Side-chain changes in a nanobody designed against glycyl-tRNA synthetase

The target is the alpha subunit of glycyl-tRNA synthetase from Gammaproteobacteria.

Target sequence, possibly a single domain: MALTDNPEVNALIDRLCAEGCTVVQEYILALESGTEHPAYAHLDTAGRRLLLAELRAIMAVYESQG

Starting nanobody, numbered sequentially rather than by an antibody scheme: QVQLVESGGGSVQAGGSLRLSCAASGNISRTTVYGWFRQAPGKEREGVAALFRLISLTYYADSVKGRFTVSLDNAKNTVYLQMNSLKPEDTALYYCAALRYTGYSNVMDDSSYNYWGQGTQVTVSA

Here is the predicted structure of the unmutated complex.
């Protein structure tokens, strides 16, 4: 299921979310800090911004559900 | 609730090394990042190093890159800060901190961290 118009970002979101909520939170923190990581090293700045926005939206849903 | 206890501080001459330890206990399963901070007399507390607990990523302040290394012993839940090539400018009270992600956060910003140790003093003589 496509979350964005970027298929590469969508596939990465699926893989990262499968690792669990705390892992996703760590990727969010890494992206916010501008820190390089192999998981998203292939994305350009726009792709990383899109990835970050979608991961934040996903975590906001999890946090609201408790 | 997370408890953090620092140790390993002391006095050393410039060029020397020290290794700080931070033992973490309590409900640590939701901790995302461990951070090391320092505060020199008359200065604001500043981020030194951060270690991402699960994705094994580290981040360093420019002033310590290449000299300091942060690491984690998962079996002991103990975070280390190896400080090499120490300079008088590194003199400070060093704090260990733990971050539980609750929204927009910056791993080098002390306001992002939920749990703090009491600090350990590092003094580097010229």
């Amino acid at each position: 299921m496509a979350l964005t118009d970027n298929p590469e970002v969508n596939a990465l979101i699926d893989r990262l979310c499968a690792e669990g909520c705390t892992v996703v939170q760590e990727y969010i923190l890494a992206l916010e800090s501008g820190t390089e990581h192999p998981a998203y090293a292939h994305l350009d700045t726009a792709g990383r911004r899109l990835l970050l926005a979608e991961l934040r939206a996903i975590m906001a849903v999890y946090e609201s559900q408790g | 609730q997370v408890q953090l206890v620092e140790s390993g501080g002391g006095s050393v001459q410039a060029g020397g090394s020290l290794r700080l330890s931070c033992a973490a206990s309590g409900n640590i399963s939701r901790t995302t990042v461990y951070g090391w901070f320092r505060q020199a007399p008359g200065k604001e507390r500043e981020g030194v190093a951060a270690l991402f607990r699960l994705i094994s990523l580290t981040y360093y302040a420019d002033s310590v890159k290449g000299r300091f290394t942060v690491s984690l012993d998962n079996a002991k839940n103990t975070v280390y800060l190896q400080m090499n090539s120490l300079k008088p400018e590194d003199t400070a009270l060093y704090y260990c901190a733990a971050l539980r992600y609750t929204g927009y956060s910056n791993v080098m910003d002390d306001s992002s961290y939920n749990y703090w140790g009491q600090g350990t003093q590092v003094t580097v003589s010229a």

All structures and binding effects described here are predicted, not measured.

The first trial puts isoleucine in place of Leu54 and valine in place of Ile55, in the binder's CDR2 loop, and predicted binding is far worse than for the parent, the best design so far. The original pair touches target Thr22, Val23, Glu26, Tyr27 and His37, with backbone hydrogen bonds to Glu26 and His37. The variant cannot be placed reliably, but two side chains that branch beside the backbone may fit this helix poorly.

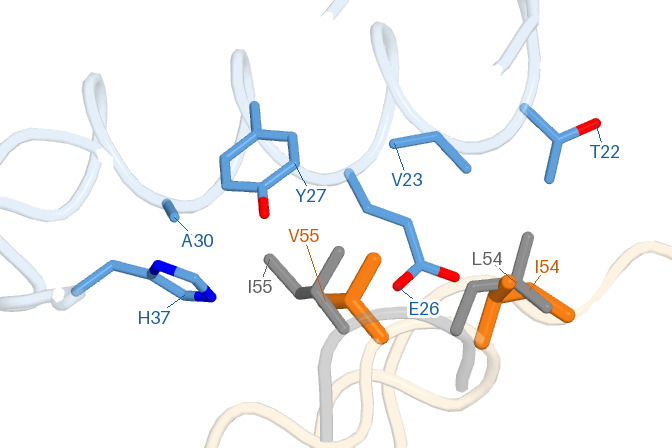
Isoleucine for Leu54 and valine for Ile55 near target Thr22, Glu26 and His37, with old side chains gray, new ones orange and target residues blue. These views use one predicted model apiece and draw its polar contacts as dashes; the text counts only contacts that most of the models share.

Arginine in place of Thr32 in CDR1, with alanine in place of Ser105 in CDR3, is a predicted improvement, and both are kept. Arginine retains threonine's contacts with target Glu26 and Leu29, while its greater length reaches Thr22 and allows a hydrogen bond to Gln25. Alanine preserves the backbone bond to target Glu32. Binder Val107 gains one to target Ser33, although binder Leu57 leaves target Thr35.

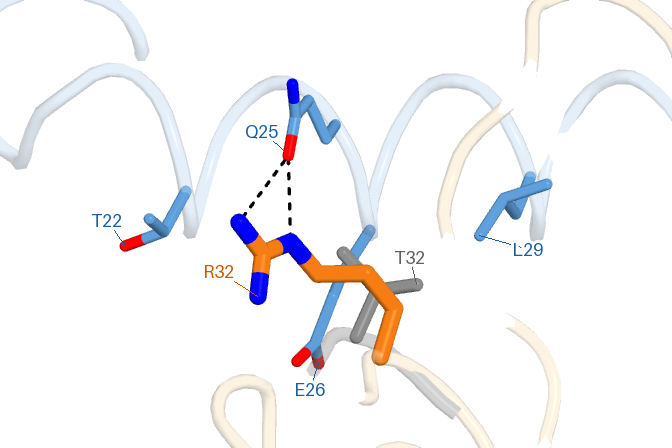
Arginine for Thr32 near target Thr22, Gln25, Glu26 and Leu29.

When histidine is introduced in place of Leu54, the modelled complex is tighter, and this variant becomes the parent. Histidine gives up leucine's contact with target Val23 but adds a hydrogen bond to Glu26 alongside the existing backbone bond. A polar ring probably suits this acidic neighbour better than a hydrocarbon does.

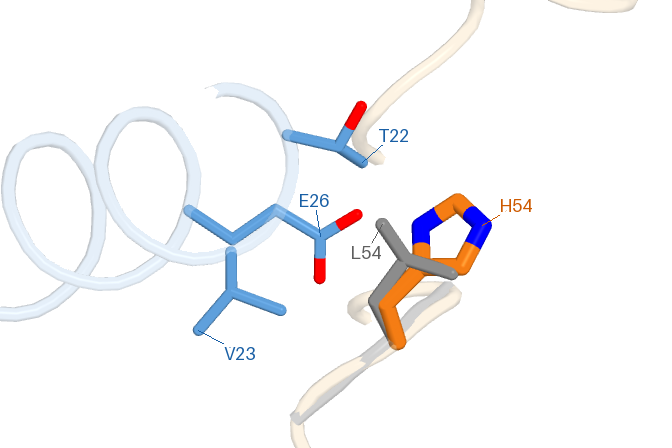
Histidine for Leu54 near target Thr22, Val23 and Glu26.

Asparagine in place of Arg32, with leucine back in place of His54, brings a large predicted loss of affinity. Asparagine still bonds to target Gln25 but does not reach Thr22, and leucine cannot make histidine's extra bond to target Glu26. Undoing the previous gain probably explains at least part of the loss.

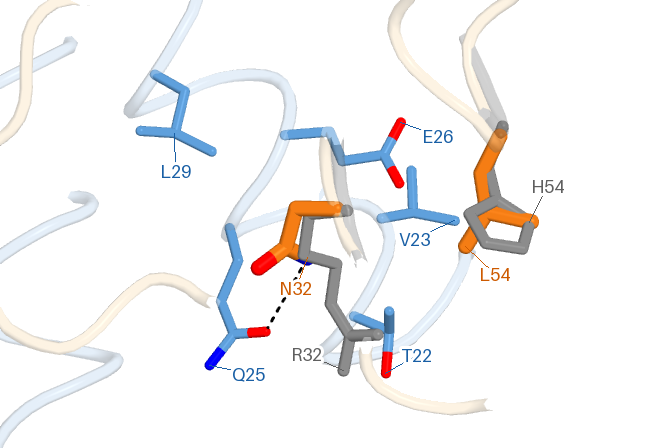
Asparagine for Arg32 and leucine for His54 near target Thr22, Gln25 and Glu26.

The variant with serine in place of Arg53 and proline in place of Ala105 is expected to bind far less strongly than the parent. The replaced residues make backbone hydrogen bonds to target Glu26 and Glu32, respectively. Proline restricts the backbone and lacks an amide hydrogen, which could disturb CDR3, but no dependable model of the complex emerges to show this.

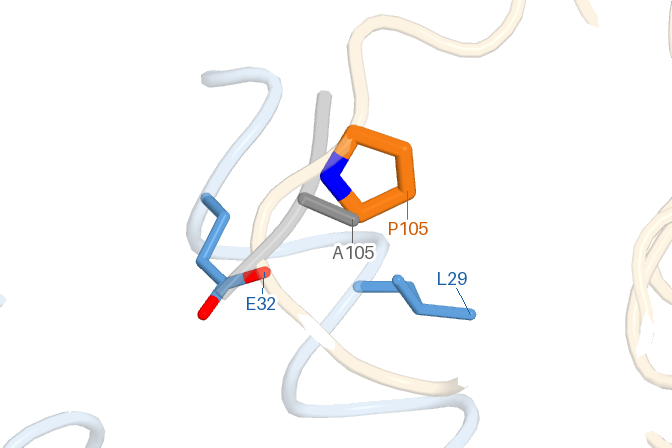
Proline for Ala105 near target Leu29 and Glu32.

Compared with the parent, a design with only valine in place of Ile55 is predicted to bind far worse. Valine touches the same target residues, Val23, Glu26, Tyr27 and His37, yet binder Arg53 loses its backbone bond to target Glu26. Being one carbon smaller, valine may fill the site less well and let the loop shift.

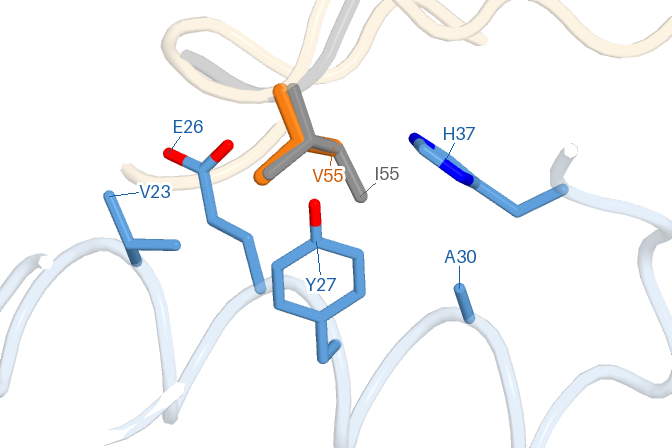
Valine for Ile55 near target Val23, Glu26, Tyr27 and His37.

Serine in place of Asn106 and isoleucine in place of Val107 amount to a computed setback. Asparagine rests against target Ser33, whereas serine finds no lasting partner. Isoleucine touches that same target residue but lacks valine's backbone bond to it, suggesting a looser hold by CDR3 on the end of the helix.

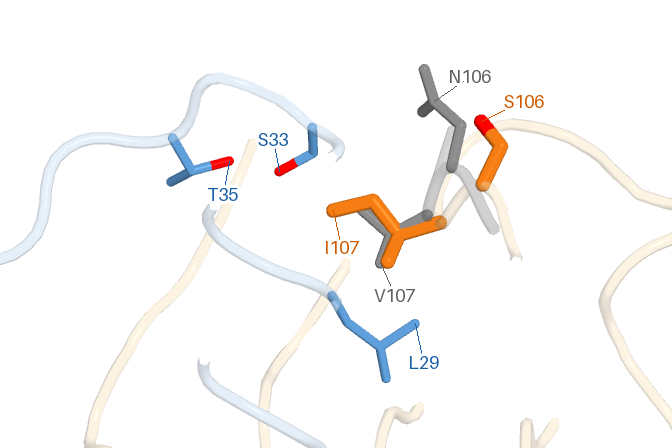
Serine for Asn106 and isoleucine for Val107 near target Leu29, Ser33 and Thr35.

With serine in place of Arg32 and isoleucine in place of Arg53, the predicted complex is weaker. The hydrogen bonds to target Gln25 and Glu26 survive, and binder Tyr101 gains one to target Glu32. Serine, however, loses arginine's packing against target Thr22 and Gln25, so reach may matter as well as bonding.

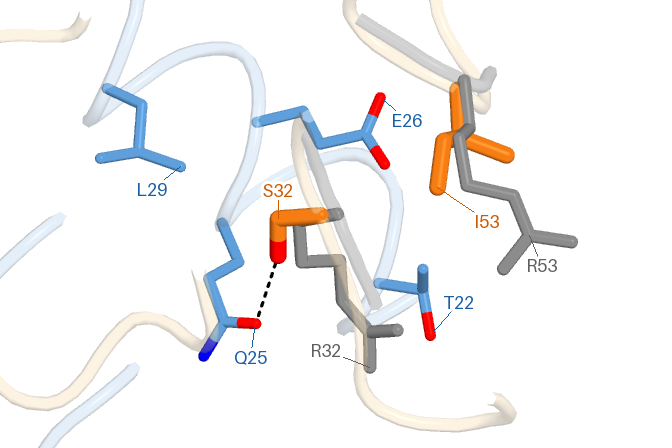
Serine for Arg32 and isoleucine for Arg53 near target Thr22, Gln25 and Glu26.

Isoleucine in place of Phe52 and arginine in place of Leu57, both in CDR2, cause a steep fall in predicted affinity. In the parent, phenylalanine covers target Glu26, Leu29 and Ala30, and leucine lies against target His37. Removing a ring and adding a charge could each spoil this packing, though the variant's position is too uncertain to tell.

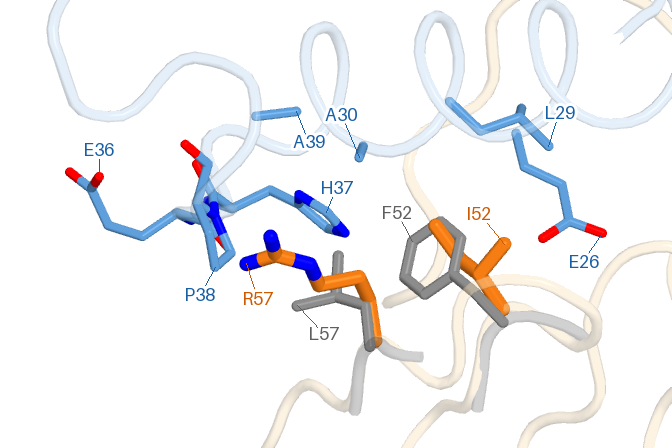
Isoleucine for Phe52 and arginine for Leu57, overlaid on the parent's pose near target Leu29, Ala30 and His37.

A variant carrying lysine in place of Arg32 and asparagine in place of Ile55 is computed to bind much less strongly, and no clear binding mode is found. Lysine keeps the charge but lacks arginine's broad hydrogen-bonding head. Asparagine puts a polar amide where isoleucine meets target Val23 and Tyr27, plausibly a poor match.

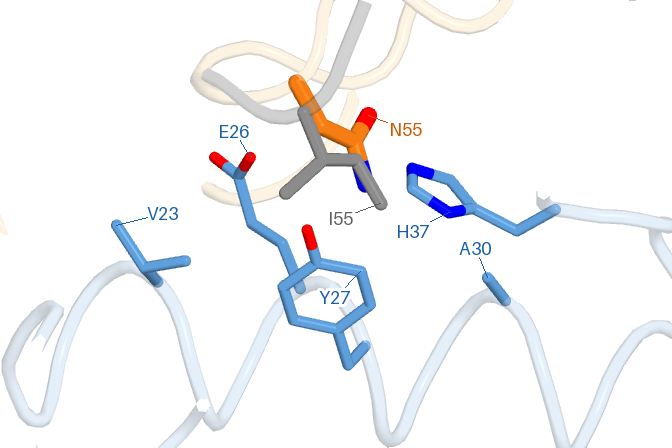
Asparagine for Ile55 near target Val23, Tyr27 and His37.

Against the parent, serine in place of Tyr59 with phenylalanine in place of Tyr101 gives better predicted binding, and both are carried forward. In CDR2, serine largely gives up tyrosine's contact with target Thr35, which binder Leu57 now touches. In CDR3, phenylalanine keeps the contacts with target Gln25, Ile28 and Leu29, a mostly nonpolar patch, while binder Tyr104 leaves target Arg56. These shifts do not clearly explain the gain.

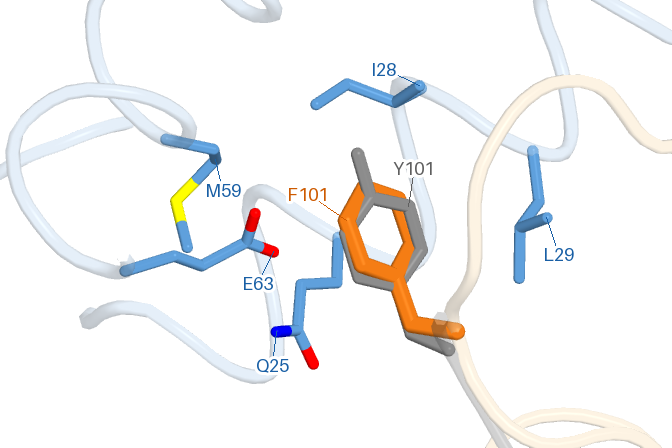
Phenylalanine for Tyr101 near target Gln25, Ile28 and Leu29.

Isoleucine in place of Phe52, now with lysine in place of Tyr104, is a predicted setback. Isoleucine misses target Leu29, and CDR2 loses backbone bonds to target Glu26 and His37. Whereas tyrosine lies against target Glu32, lysine sits close to target Arg56, where the like charges probably repel.

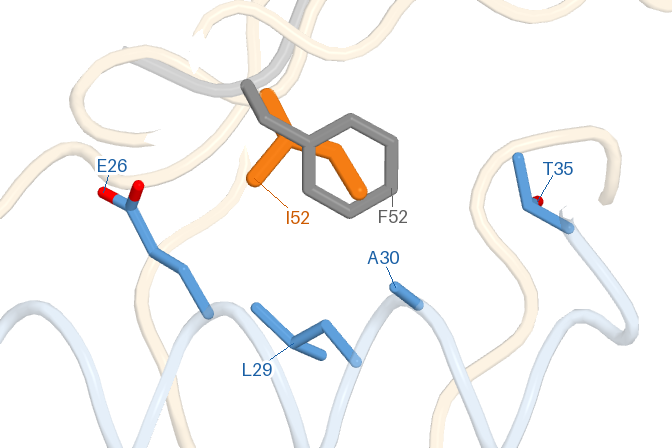
Isoleucine for Phe52 near target Glu26, Leu29 and Ala30.

When leucine is put in place of Ile55 and alanine in place of Leu57, the modelled complex is weaker. Position 55 loses its contact with target Val23 and its backbone bond to His37, and alanine only grazes the target loop that Leu57 rests on. Binder Arg53 again loses its bond to target Glu26. Shape and size appear to matter here, beyond hydrophobicity alone.

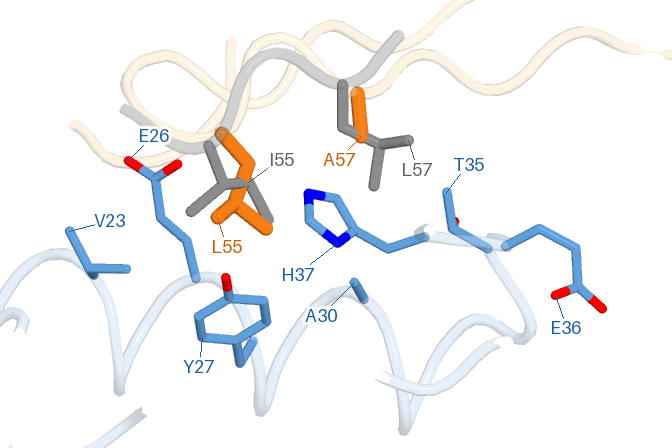
Leucine for Ile55 and alanine for Leu57 near target Val23, Thr35 and His37.

Glutamine in place of Ala105 and histidine in place of Asn106 bring a predicted gain in affinity and pass into the parent. Glutamine keeps the backbone bond to target Glu32 and also reaches Leu29. Histidine stays against target Ser33 and adds a hydrogen bond to its backbone. Binder Tyr104 trades packing on target Glu32 for a backbone bond and returns to target Arg56, so CDR3 seems better anchored overall.

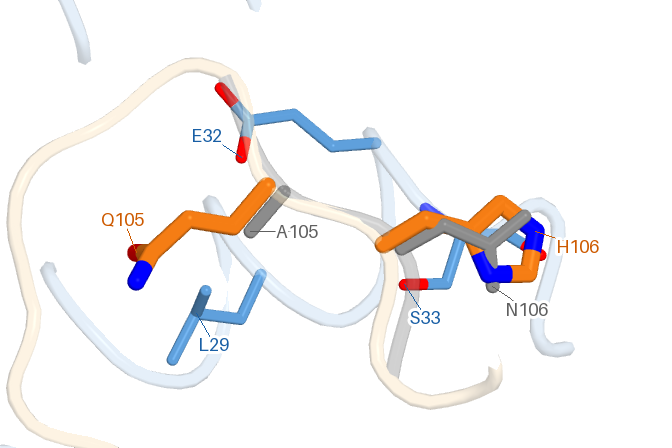
Glutamine for Ala105 and histidine for Asn106 near target Leu29, Glu32 and Ser33.

The variant with phenylalanine in place of Leu57 and arginine in place of Gln105 is expected to bind far less strongly. Both positions keep their contacts, and the ring adds target Glu36, but binder Tyr104 loses its backbone bond to target Glu32. The contacts alone hardly account for so large a loss.

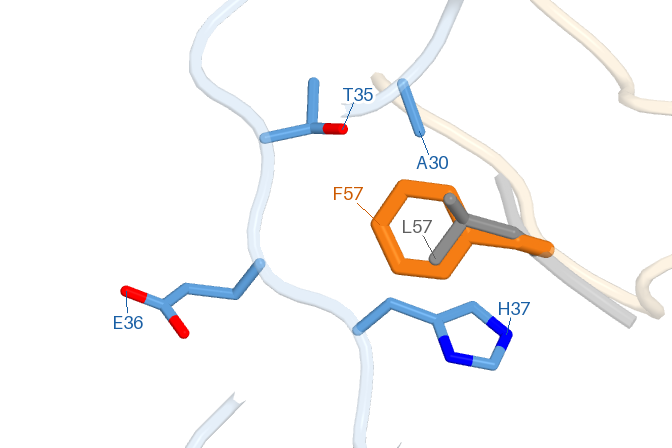
Phenylalanine for Leu57 near target Thr35, Glu36 and His37.

Restoring tyrosine in place of Phe101 and asparagine in place of His106 leaves predicted binding about equal, and the parent stands. Tyrosine covers the same patch as phenylalanine, while asparagine touches target Ser33 without histidine's hydrogen bond. Unless the two effects cancel, the earlier paired gains may owe more to binder Ser59 and Gln105.

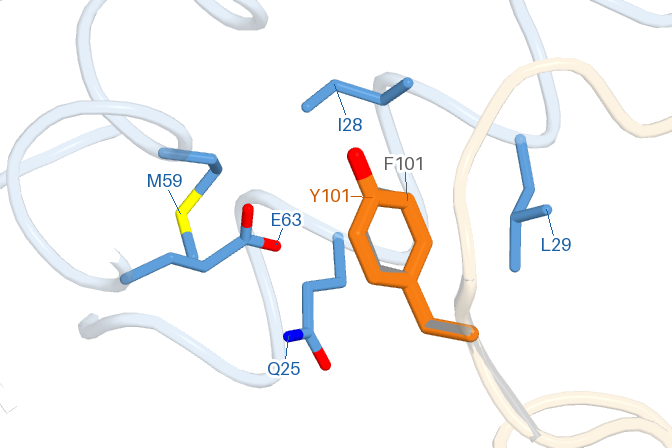
Tyrosine for Phe101 near target Gln25, Ile28 and Leu29.

Tyrosine in place of both Phe52 and Arg53 is a large computed setback. Binder Tyr52 gains a hydrogen bond to target Thr35 but leaves Glu26, and position 53 loses its backbone bond to that glutamate. Bonds from binder Ile55 to target His37 and from binder His106 to target Ser33 also disappear, suggesting that the disturbance spreads across both loops.

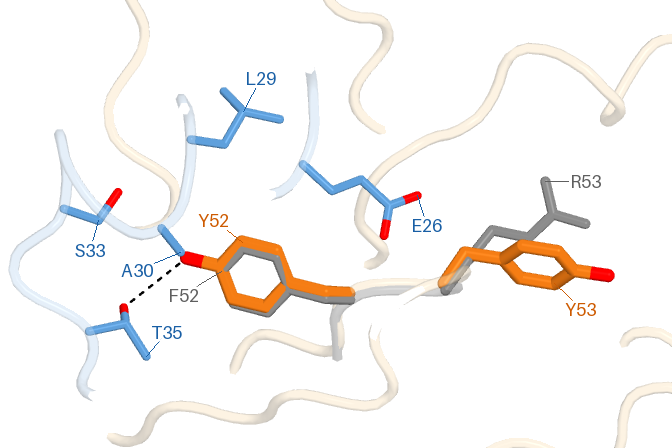
Tyrosines for Phe52 and Arg53 near target Glu26, Leu29 and Thr35.

The best design comes from the fourteenth trial and differs from the start by Arg32, His54, Ser59, Phe101, Gln105 and His106. It is predicted to bind far better than the starting nanobody, through a confidently modelled interface.

Final sequence: QVQLVESGGGSVQAGGSLRLSCAASGNISRTRVYGWFRQAPGKEREGVAALFRHISLTSYADSVKGRFTVSLDNAKNTVYLQMNSLKPEDTALYYCAALRFTGYQHVMDDSSYNYWGQGTQVTVSA

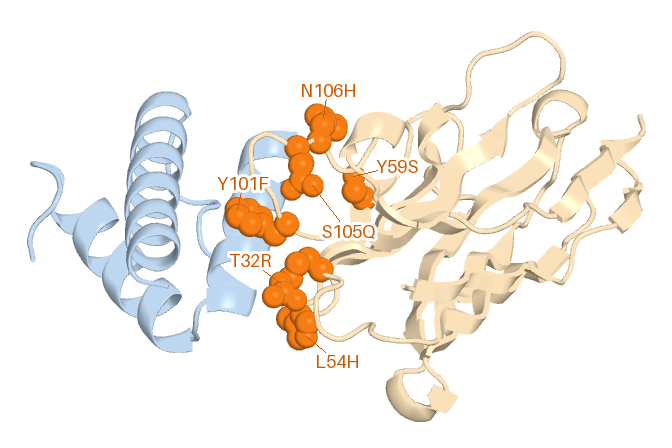
The final complex, with the target pale blue, the binder pale orange and side chains that differ from the start as orange spheres.

The predictions favor a binder that grips the target helix from Thr22 to Ser33 and the loop just beyond it. Around target Glu26, they favor backbone bonds from binder positions 53 to 55, a hydrogen-bonding histidine at 54 and the particular shape of isoleucine at 55, flanked by nonpolar phenylalanine at 52 and leucine at 57. A long arginine at binder position 32 extends coverage to target Thr22 and Gln25. In CDR3, Leu99 and either aromatic ring at 101 lie against target Leu29, while binder residues 104 to 107, preferably with glutamine at 105, hydrogen-bond to target Glu32 and Ser33.

The clearest change to avoid is shortening binder Ile55. Less certainly, because they were tried in pairs, the predictions also disfavor short residues at 32, replacement of Phe52, Arg53 or Leu57, lysine at 104 beside target Arg56, and proline or arginine at 105. Across these trials, designs that give up backbone hydrogen bonds fare worse in the predictions even when they gain new contacts.